# Design review: an antibody Fv against a 4Fe-4S ferredoxin

The target is the 4Fe-4S ferredoxin from Prosthecochloris.

Target sequence: MSDTAKKRRRGRLTVPRKEIAWYPTIEPDACNSCCSCYDFCPKGVFASGEVEGLRRRPKMEVTQPYNCIVLCTACEKVCAAGAISFPKREDFERYVEYYE

Starting Fv, with each chain numbered sequentially: VH: QVQLVESGGVVVQPGGSLRLSCAASGFTFSDHEMHWVRQAPGKGLEWVSLINSYGDKTHYSDSVKGRFTISRDNSKNSLYLQMNSLRTEDTALYYCAKEGDDDLVMFILDAWGQGTLVTVSS VL: QSVLTQPPSASGTPGQRVTISCSGSSADVFLGDVNWYQHLPGTAPKLLIYSDDDRPSGVPDRFSGSKSGTSASLAISGLQSEDEADYYCAAADERFRPVFGGGTKLTVL

In silico complex, binder last:
């Protein structure tokens, strides 16, 4: 993408992505292991957790949190168990700079 | 300059297999999600598959799921599409496409190759 | 099921303004932004508009996009003969997969 492309009409991050704590949180006690979030997200944010020794269904985990798009909440609605939450959008708008 | 060069398109019989390649240059390949998009004769564009920058997450259209496998080798700046159990309806020009580096938006395909033609015919 | 519907054809004479519509079959069709691609047969498709109304570098400002509800539009003002091409809208469906509209063949008379 060229340096003059877009003219920054959309937005850009003001700091490197790994400095921004925007990603989903999964409440383990609410997660029913259905894998809908894994199947939905193309960024590889989620994976099944570990299961040791016992016959238990692994809970979904956020294994690649920084693959999540800043301010994206699309996966929240696919979790029927309501186990996924996100930080408050207004606390993170400072990391996105819009211009014309 | 960004370049994407597809190869491997040939005539193949139904039920056959074929692997497409896409050689990328002019950008940091490992930073970008990549896509395959196809166009059947006389038809519009149809999204086929995507793979994230790391290569550990893939998505497929319903028309190819279970038969096609997208992969990438970031050390070779190369994207691949393994096509198995080919059908006549898979006949199309197959494009390799690069997703842009916008940190806030997905699925912007800002560079495309010229395509490689796959013909599935008895 | 998500479907993006475009008119199969559009036409205009040089200098005119032409609008190409893109309609989703439900509100869920527009979970993400709408992009537009120009495709001259025999060449690679080209990104024309992204994120509903933004232009990449090198795309003339006579191309513009807009979105309202489940409908998006590409407008071409000052129509030129080189604008004769196929035009596709694209967005994410409710399963977070890219989907293209059926395409619109624009003829410049």
């Amino acid at each position: 993408m060229s340096d003059t492309a877009k003219k920054r009409r959309r937005g850009r991050l003001t700091v490197p992505r790994k400095e921004i704590a925007w990603y989903p949180t999964i409440e383990p006690d609410a997660c029913n292991s259905c894998c809908s979030c894994y199947d939905f997200c193309p960024k590889g944010v989620f994976a099944s957790g570990e299961v040791e020794g016992l016959r238990r269904r692994p809970k979904m985990e956020v294994t690649q949190p920084y693959n999540c798009i800043v301010l994206c909440t699309a996966c929240e609605k696919v979790c029927a168990a309501g186990a996924i939450s996100f930080p408050k959008r207004e606390d993170f708008e400072r990391y996105v700079e819009y211009y014309e | 300059q960004v370049q994407l060069v597809e190869s491997g398109g040939v005539v193949v019989q139904p039920g056959g297999s074929l692997r497409l390649s896409c050689a990328a240059s002019g950008f940091t390949f490992s930073d970008h999600e990549m896509h395959w998009v196809r166009q059947a004769p006389g038809k519009g564009l149809e999204w086929v598959s995507l793979i994230n920058s790391y290569g550990d997450k893939t998505h497929y259209s319903d028309s190819v799921k279970g038969r096609f496998t997208i992969s990438r080798d970031n050390s070779k700046n190369s994207l691949y599409l393994q096509m198995n159990s080919l059908r006549t309806e898979d006949t199309a020009l197959y494009y390799c496409a690069k997703e842009g580096d916008d940190d806030l938006v997905m699925f912007i395909l800002d560079a495309w190759g010229q395509g490689t033609l796959v013909t599935v015919s008895s | 099921q998500s479907v993006l519907t475009q008119p199969p054809s559009a036409s205009g004479t040089p200098g005119q303004r032409v609008t190409i519509s893109c309609s989703g079959s439900s509100a869920d069709v527009f979970l993400g932004d709408v992009n537009w691609y120009q495709h001259l047969p025999g060449t690679a498709p080209k990104l024309l508009i992204y994120s509903d109304d933004d232009r990449p570098s090198g795309v003339p400002d006579r191309f513009s996009g807009s979105k309202s509800g489940t409908s998006a539009s590409l407008a071409i003002s000052g129509l030129q003969s080189e604008d004769e091409a196929d035009y596709y809208c694209a967005a994410a469906d409710e399963r977070f997969r890219p989907v293209f509209g059926g395409g619109t063949k624009l003829t410049v008379l």

All structures and binding outcomes described here are computed predictions, not measurements.

## Trial 1: Heavy 57 and light 96

Changing heavy lysine 57 to asparagine and light phenylalanine 96 to histidine is predicted to destabilize the complex. The shorter heavy Asn57 loses the lysine's hydrogen bond to the target Tyr38 backbone and its contact with target Pro42. Light His96 still meets target Phe40, Pro42 and Ala74, but with a more polar ring. Either substitution could be responsible.

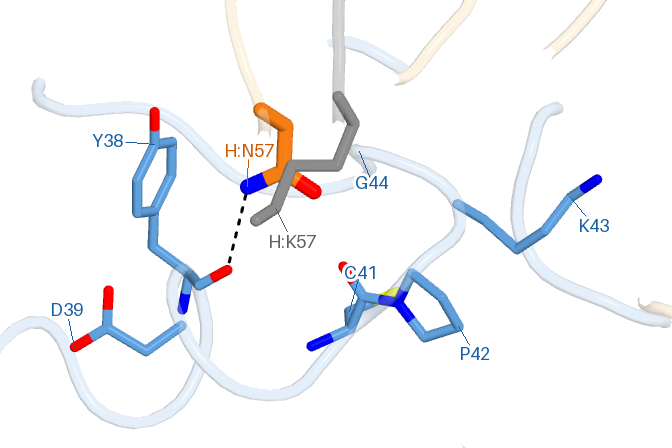
Heavy lysine 57 (gray) to asparagine (orange), with target residues including Tyr38, Pro42 and Gly44 in blue. Only one of the repeated predictions is pictured each time, with dashes for its possible hydrogen bonds; a bond that most other predictions lack is treated as absent in the text.

## Trial 2: Heavy 104 and light 53

Heavy leucine 104 to tyrosine, with light aspartate 53 to leucine, is predicted to be severely damaging. In the parent, heavy Leu104 rests against target Gly11, Val70 and Val96, while light Asp53 has no persistent partner. Tyrosine may be too bulky here, but the variant cannot be placed reliably, so the cause is uncertain.

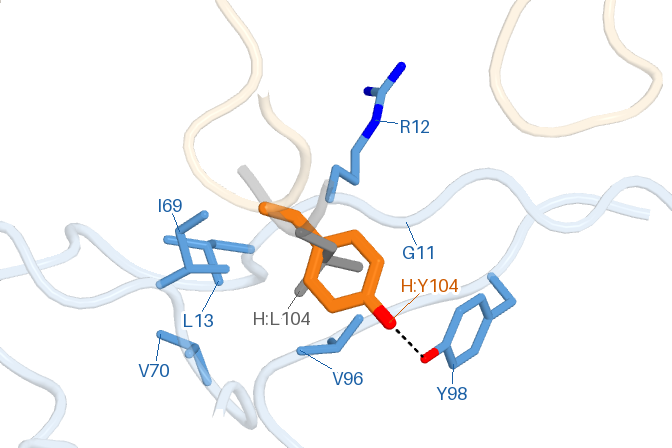
Heavy leucine 104 to tyrosine, near target Gly11, Val70 and Val96.

## Trial 3: Light 28 and light 54

Light aspartate 28 to lysine and light aspartate 54 to asparagine are together expected to enhance affinity, and both carry forward. Light position 28 stays off the interface, while light position 54 gives up target Arg10 and only grazes target Glu100. Heavy Asp103 gains contact with target Arg12 and a hydrogen bond to the target Leu13 backbone, although heavy Leu104 leaves target Val70. The benefit may be indirect and cannot be assigned to either substitution.

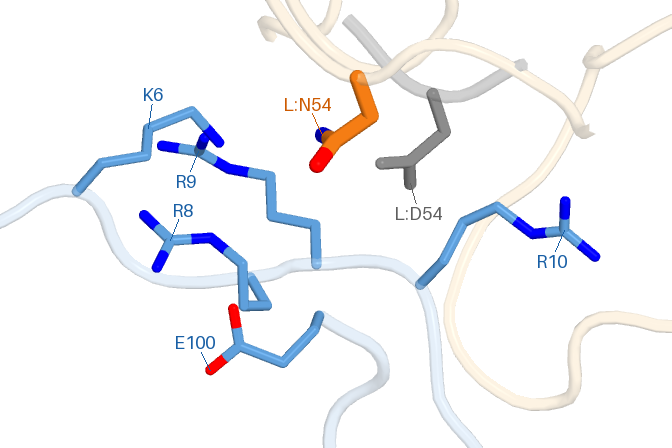
Light aspartate 54 to asparagine, with target Arg8, Arg9, Arg10 and Glu100.

## Trial 4: Heavy 50

With heavy leucine 50 changed to valine, predicted binding is reduced. Leucine reaches the target Pro42 ring, and valine appears too short to do so. New salt bridges, from heavy Asp101 to target Arg10 and light Asp53 to target Lys7, do not compensate.

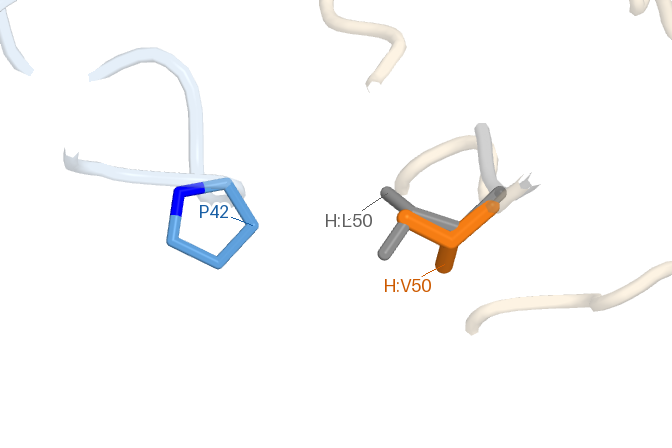
Heavy leucine 50 to valine, beside target Pro42.

## Trial 5: Heavy 105

Heavy valine 105 to arginine is predicted to stabilize the complex and becomes part of the parent. Valine lies against target Arg9, whereas arginine hydrogen-bonds to its backbone, which may explain how a positive residue suits this basic segment. Heavy Lys57 also gains a hydrogen bond to the target Cys41 backbone, and light Phe30 meets target Ala74 and Lys77.

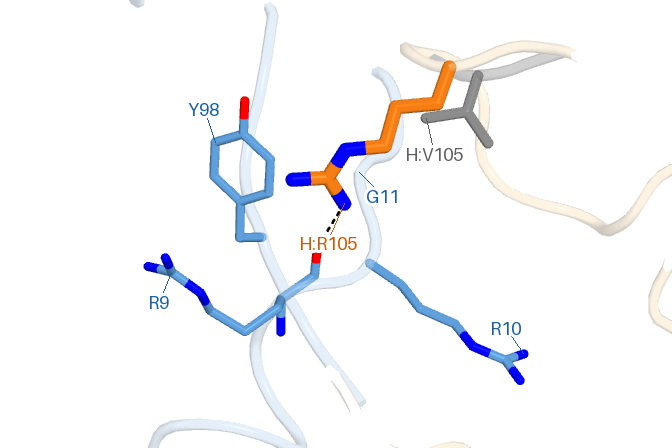
Heavy valine 105 to arginine, near target Arg9, Arg10 and Tyr98.

## Trial 6: Heavy 103 and light 53

Heavy aspartate 103 to proline, paired with light aspartate 53 to serine, is disfavored by the calculation. Heavy Asp103 hydrogen-bonds to the backbone at target Gly11 and Leu13 and touches target Arg12 and Leu13. Proline, lacking both an amide hydrogen and a carboxylate, keeps only the packing against Leu13. Neighboring heavy Asp102 also loses its bond to target Gly11, and light Ser53 merely brushes target Arg8. Weaker backbone pairing is a plausible cause.

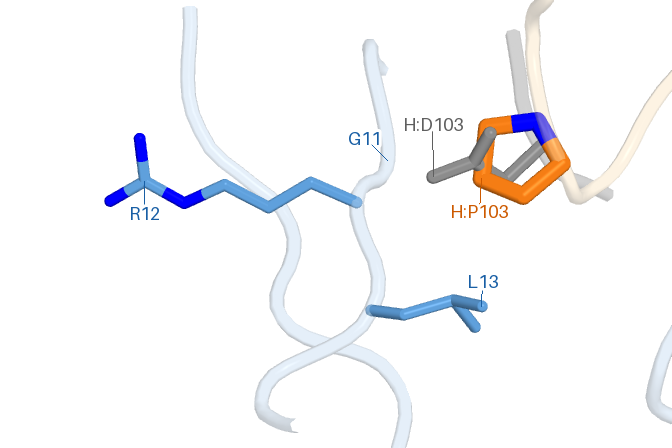
Heavy aspartate 103 to proline, alongside target Gly11, Arg12 and Leu13.

## Trial 7: Heavy 100

Changing heavy glycine 100 to lysine is expected to reduce affinity. Neither residue consistently touches the target. Light Asn54 gains a hydrogen bond to the target Arg10 backbone, but heavy Asp102 loses its Arg10 contact and its bond to target Gly11, and heavy Lys57 its bond to target Cys41. Glycine may permit a loop shape that lysine disturbs.

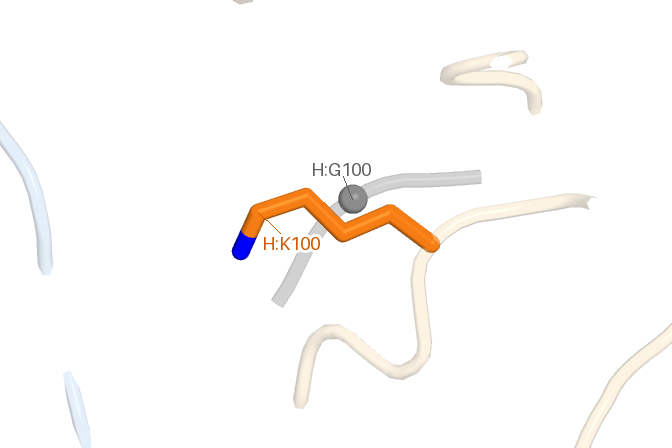
Heavy glycine 100 to lysine, with no target residue close enough to show.

## Trial 8: Heavy 103 and light 94

Heavy aspartate 103 to proline, now with light glutamate 94 to aspartate, is predicted to be damaging. Proline again forfeits the hydrogen bonds to target Gly11 and Leu13 and the contact with target Arg12, and heavy Arg105 loses its bond to target Arg9. Light position 94 skims target Phe40 either way, so the heavy loop is the likelier cause.

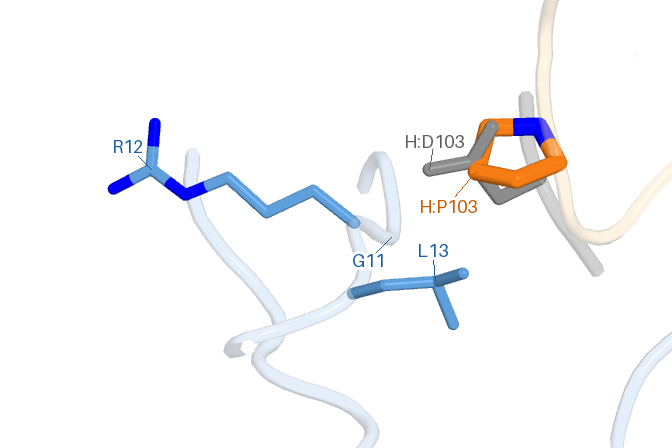
Heavy aspartate 103 to proline, facing target Gly11 through Leu13.

## Trial 9: Heavy 54 and heavy 103

When heavy tyrosine 54 to glycine accompanies heavy aspartate 103 to proline, predicted binding is improved, and both are kept. Removing the tyrosine sacrifices only a marginal contact with target Asn67. Proline still lacks the aspartate's hydrogen bonds, but now lies along target Gly11, Arg12 and Leu13. Light Phe30 loses its target contacts. Glycine may let the Fv settle in a way that suits proline, although neither substitution is tested alone.

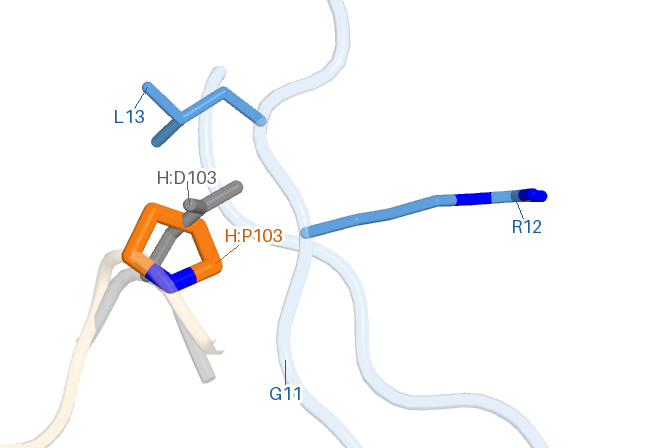
Heavy aspartate 103 to proline, with target Gly11, Arg12 and Leu13.

## Trial 10: Heavy 33 and light 53

Heavy glutamate 33 to aspartate and light aspartate 53 to serine leave predicted binding essentially unchanged, so the parent stays. The shorter acid preserves the salt bridge to target Lys43, and light Ser53 makes no lasting contact. The Fv shifts: heavy Glu99 also pairs with Lys43, and heavy Pro103 gains a backbone hydrogen bond with target Val70, while heavy Asp102 and Pro103 leave target Gly11. These changes may roughly cancel.

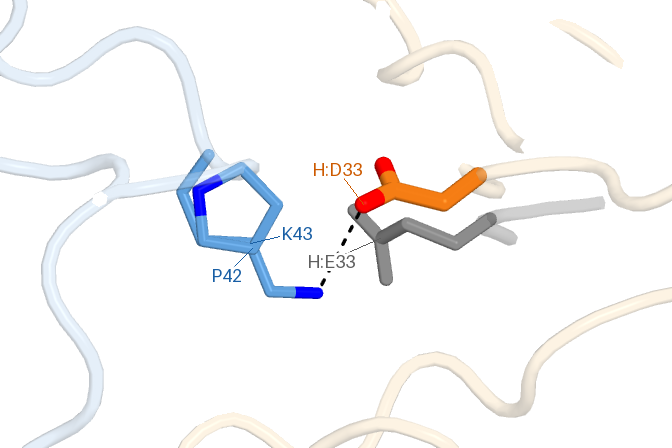
Heavy glutamate 33 to aspartate, near target Pro42 and Lys43.

## Trial 11: Heavy 58 and light 53

Heavy threonine 58 to isoleucine, with light aspartate 53 to serine, is predicted to destabilize the complex. Heavy position 58 remains out of contact, and light Ser53 just reaches target Arg8. Light Arg55 gains a hydrogen bond with target Arg10, but heavy Asp102 and Pro103 again part from target Gly11. Contacts at the substituted positions do not explain the result.

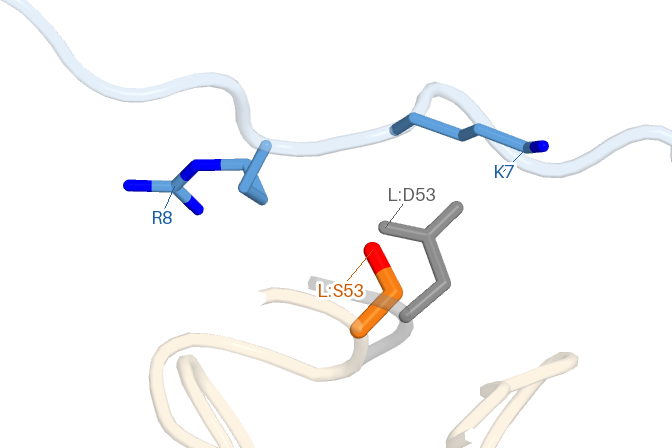
Light aspartate 53 to serine, near target Lys7 and Arg8.

## Trial 12: Heavy 57 and light 96

Heavy lysine 57 to glutamate plus light phenylalanine 96 to tryptophan is strongly disfavored by the calculation. Both parent residues touch target Pro42, with the lysine also bonding to the target Tyr38 backbone. Glutamate cannot donate that hydrogen bond, and tryptophan may crowd target Phe40 and Ala74. No dependable binding geometry emerges to distinguish these explanations.

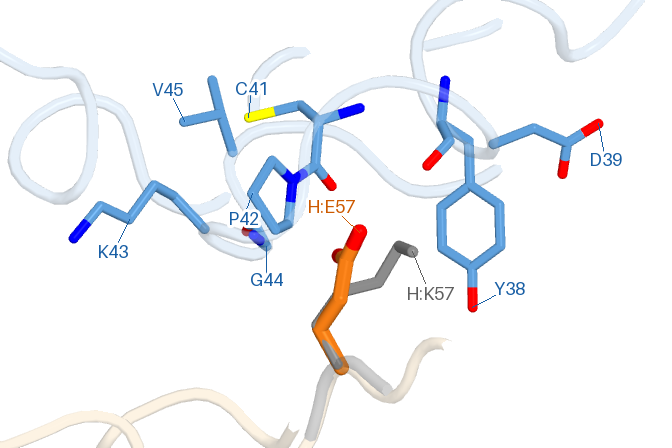
Heavy lysine 57 to glutamate, overlaid on the parent's pose near target Tyr38, Pro42 and Gly44.

## Trial 13: Heavy 52 and heavy 104

Heavy asparagine 52 to histidine and heavy leucine 104 to threonine are expected to reduce affinity sharply. Histidine keeps the hydrogen bond to the target Lys43 backbone and adds packing there. Threonine retains target Val96 but loses target Gly11 and Tyr98, and heavy Asp56 loses its bond to target Gln64. Poorer filling of the leucine's nonpolar site is plausible, though histidine may contribute.

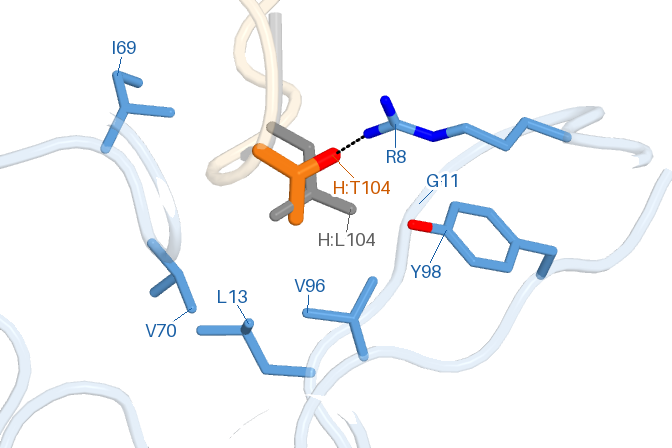
Heavy leucine 104 to threonine, among target Gly11, Val96 and Tyr98.

## Trial 14: Heavy 105 and heavy 106

Changing heavy arginine 105 to methionine and heavy methionine 106 to glutamine is predicted to be highly damaging. In this parent, heavy Arg105 only skirts target Arg9, Ile69 and Tyr98, and its replacement grazes Ile69 alone. Heavy Met106 sits against target Lys43 and Ile69, where polar glutamine makes only glancing contact. Looser packing probably contributes, but the effects are not separated.

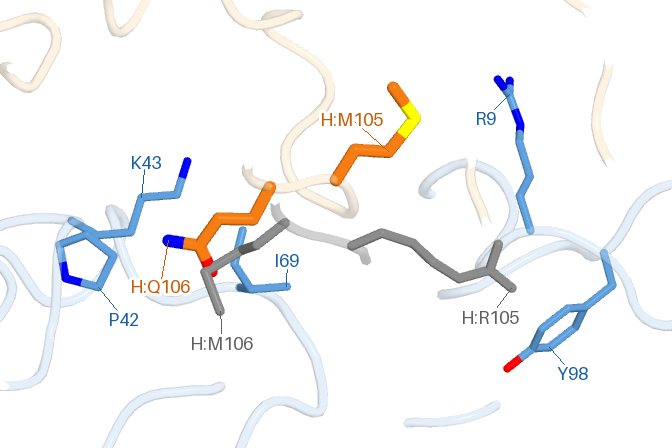
Heavy arginine 105 to methionine and methionine 106 to glutamine, with target Arg9, Lys43 and Ile69.

## Trial 15: Heavy 105 and light 95

With heavy arginine 105 to phenylalanine and light arginine 95 to asparagine, predicted binding is greatly reduced. Phenylalanine trades faint contacts with target Arg9 and Tyr98 for one with target Arg8, while light position 95 still brushes target Phe40. Heavy Asp102 loses its packing against target Gly11. These small changes do not account for so large an effect.

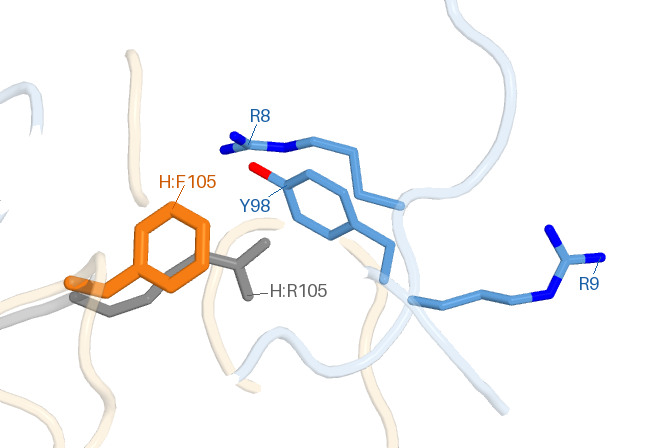
Heavy arginine 105 to phenylalanine, near target Arg8, Arg9 and Tyr98.

## The final design and what this target wants

The best design comes from trial 9 and is predicted to bind far better than the start. It carries light Lys28 and Asn54 with heavy Gly54, Pro103 and Arg105.

Final Fv: VH: QVQLVESGGVVVQPGGSLRLSCAASGFTFSDHEMHWVRQAPGKGLEWVSLINSGGDKTHYSDSVKGRFTISRDNSKNSLYLQMNSLRTEDTALYYCAKEGDDPLRMFILDAWGQGTLVTVSS VL: QSVLTQPPSASGTPGQRVTISCSGSSAKVFLGDVNWYQHLPGTAPKLLIYSDDNRPSGVPDRFSGSKSGTSASLAISGLQSEDEADYYCAAADERFRPVFGGGTKLTVL

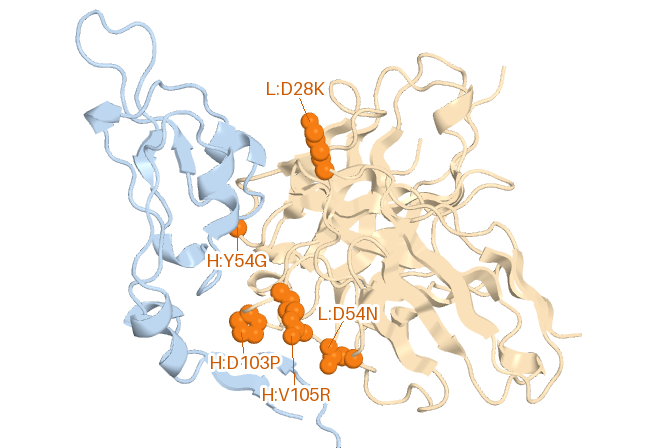
The final complex, with the target pale blue, the binder pale orange and side chains that differ from the start as orange spheres.

The predictions favor a nonpolar enclosure for target Pro42, supplied by heavy Leu50, heavy Phe107 and light Phe96. Around it, heavy Asn52, Lys57 and His59 and light Arg97 hydrogen-bond to the target backbone. An acid at heavy 33 pairs with target Lys43, and either length appears tolerated.

Along target Arg9 to Leu13, the favored heavy CDR3 offers Asp101 for a salt bridge, Asp102 for a hydrogen bond to the backbone and Pro103 for packing, though the proline is favored only alongside heavy Gly54. Nonpolar heavy Leu104 covers target Val96 and Tyr98, and heavy Met106 covers target Ile69. Glycine is preferred at heavy 100, and arginine at heavy 105 despite its sparse final contacts.

The calculations argue against shortening heavy Leu50 or placing lysine at heavy 100. Paired substitutions also suggest avoiding tyrosine or threonine at heavy 104, glutamine at heavy 106, and replacement of heavy Lys57, heavy Arg105 or light Phe96.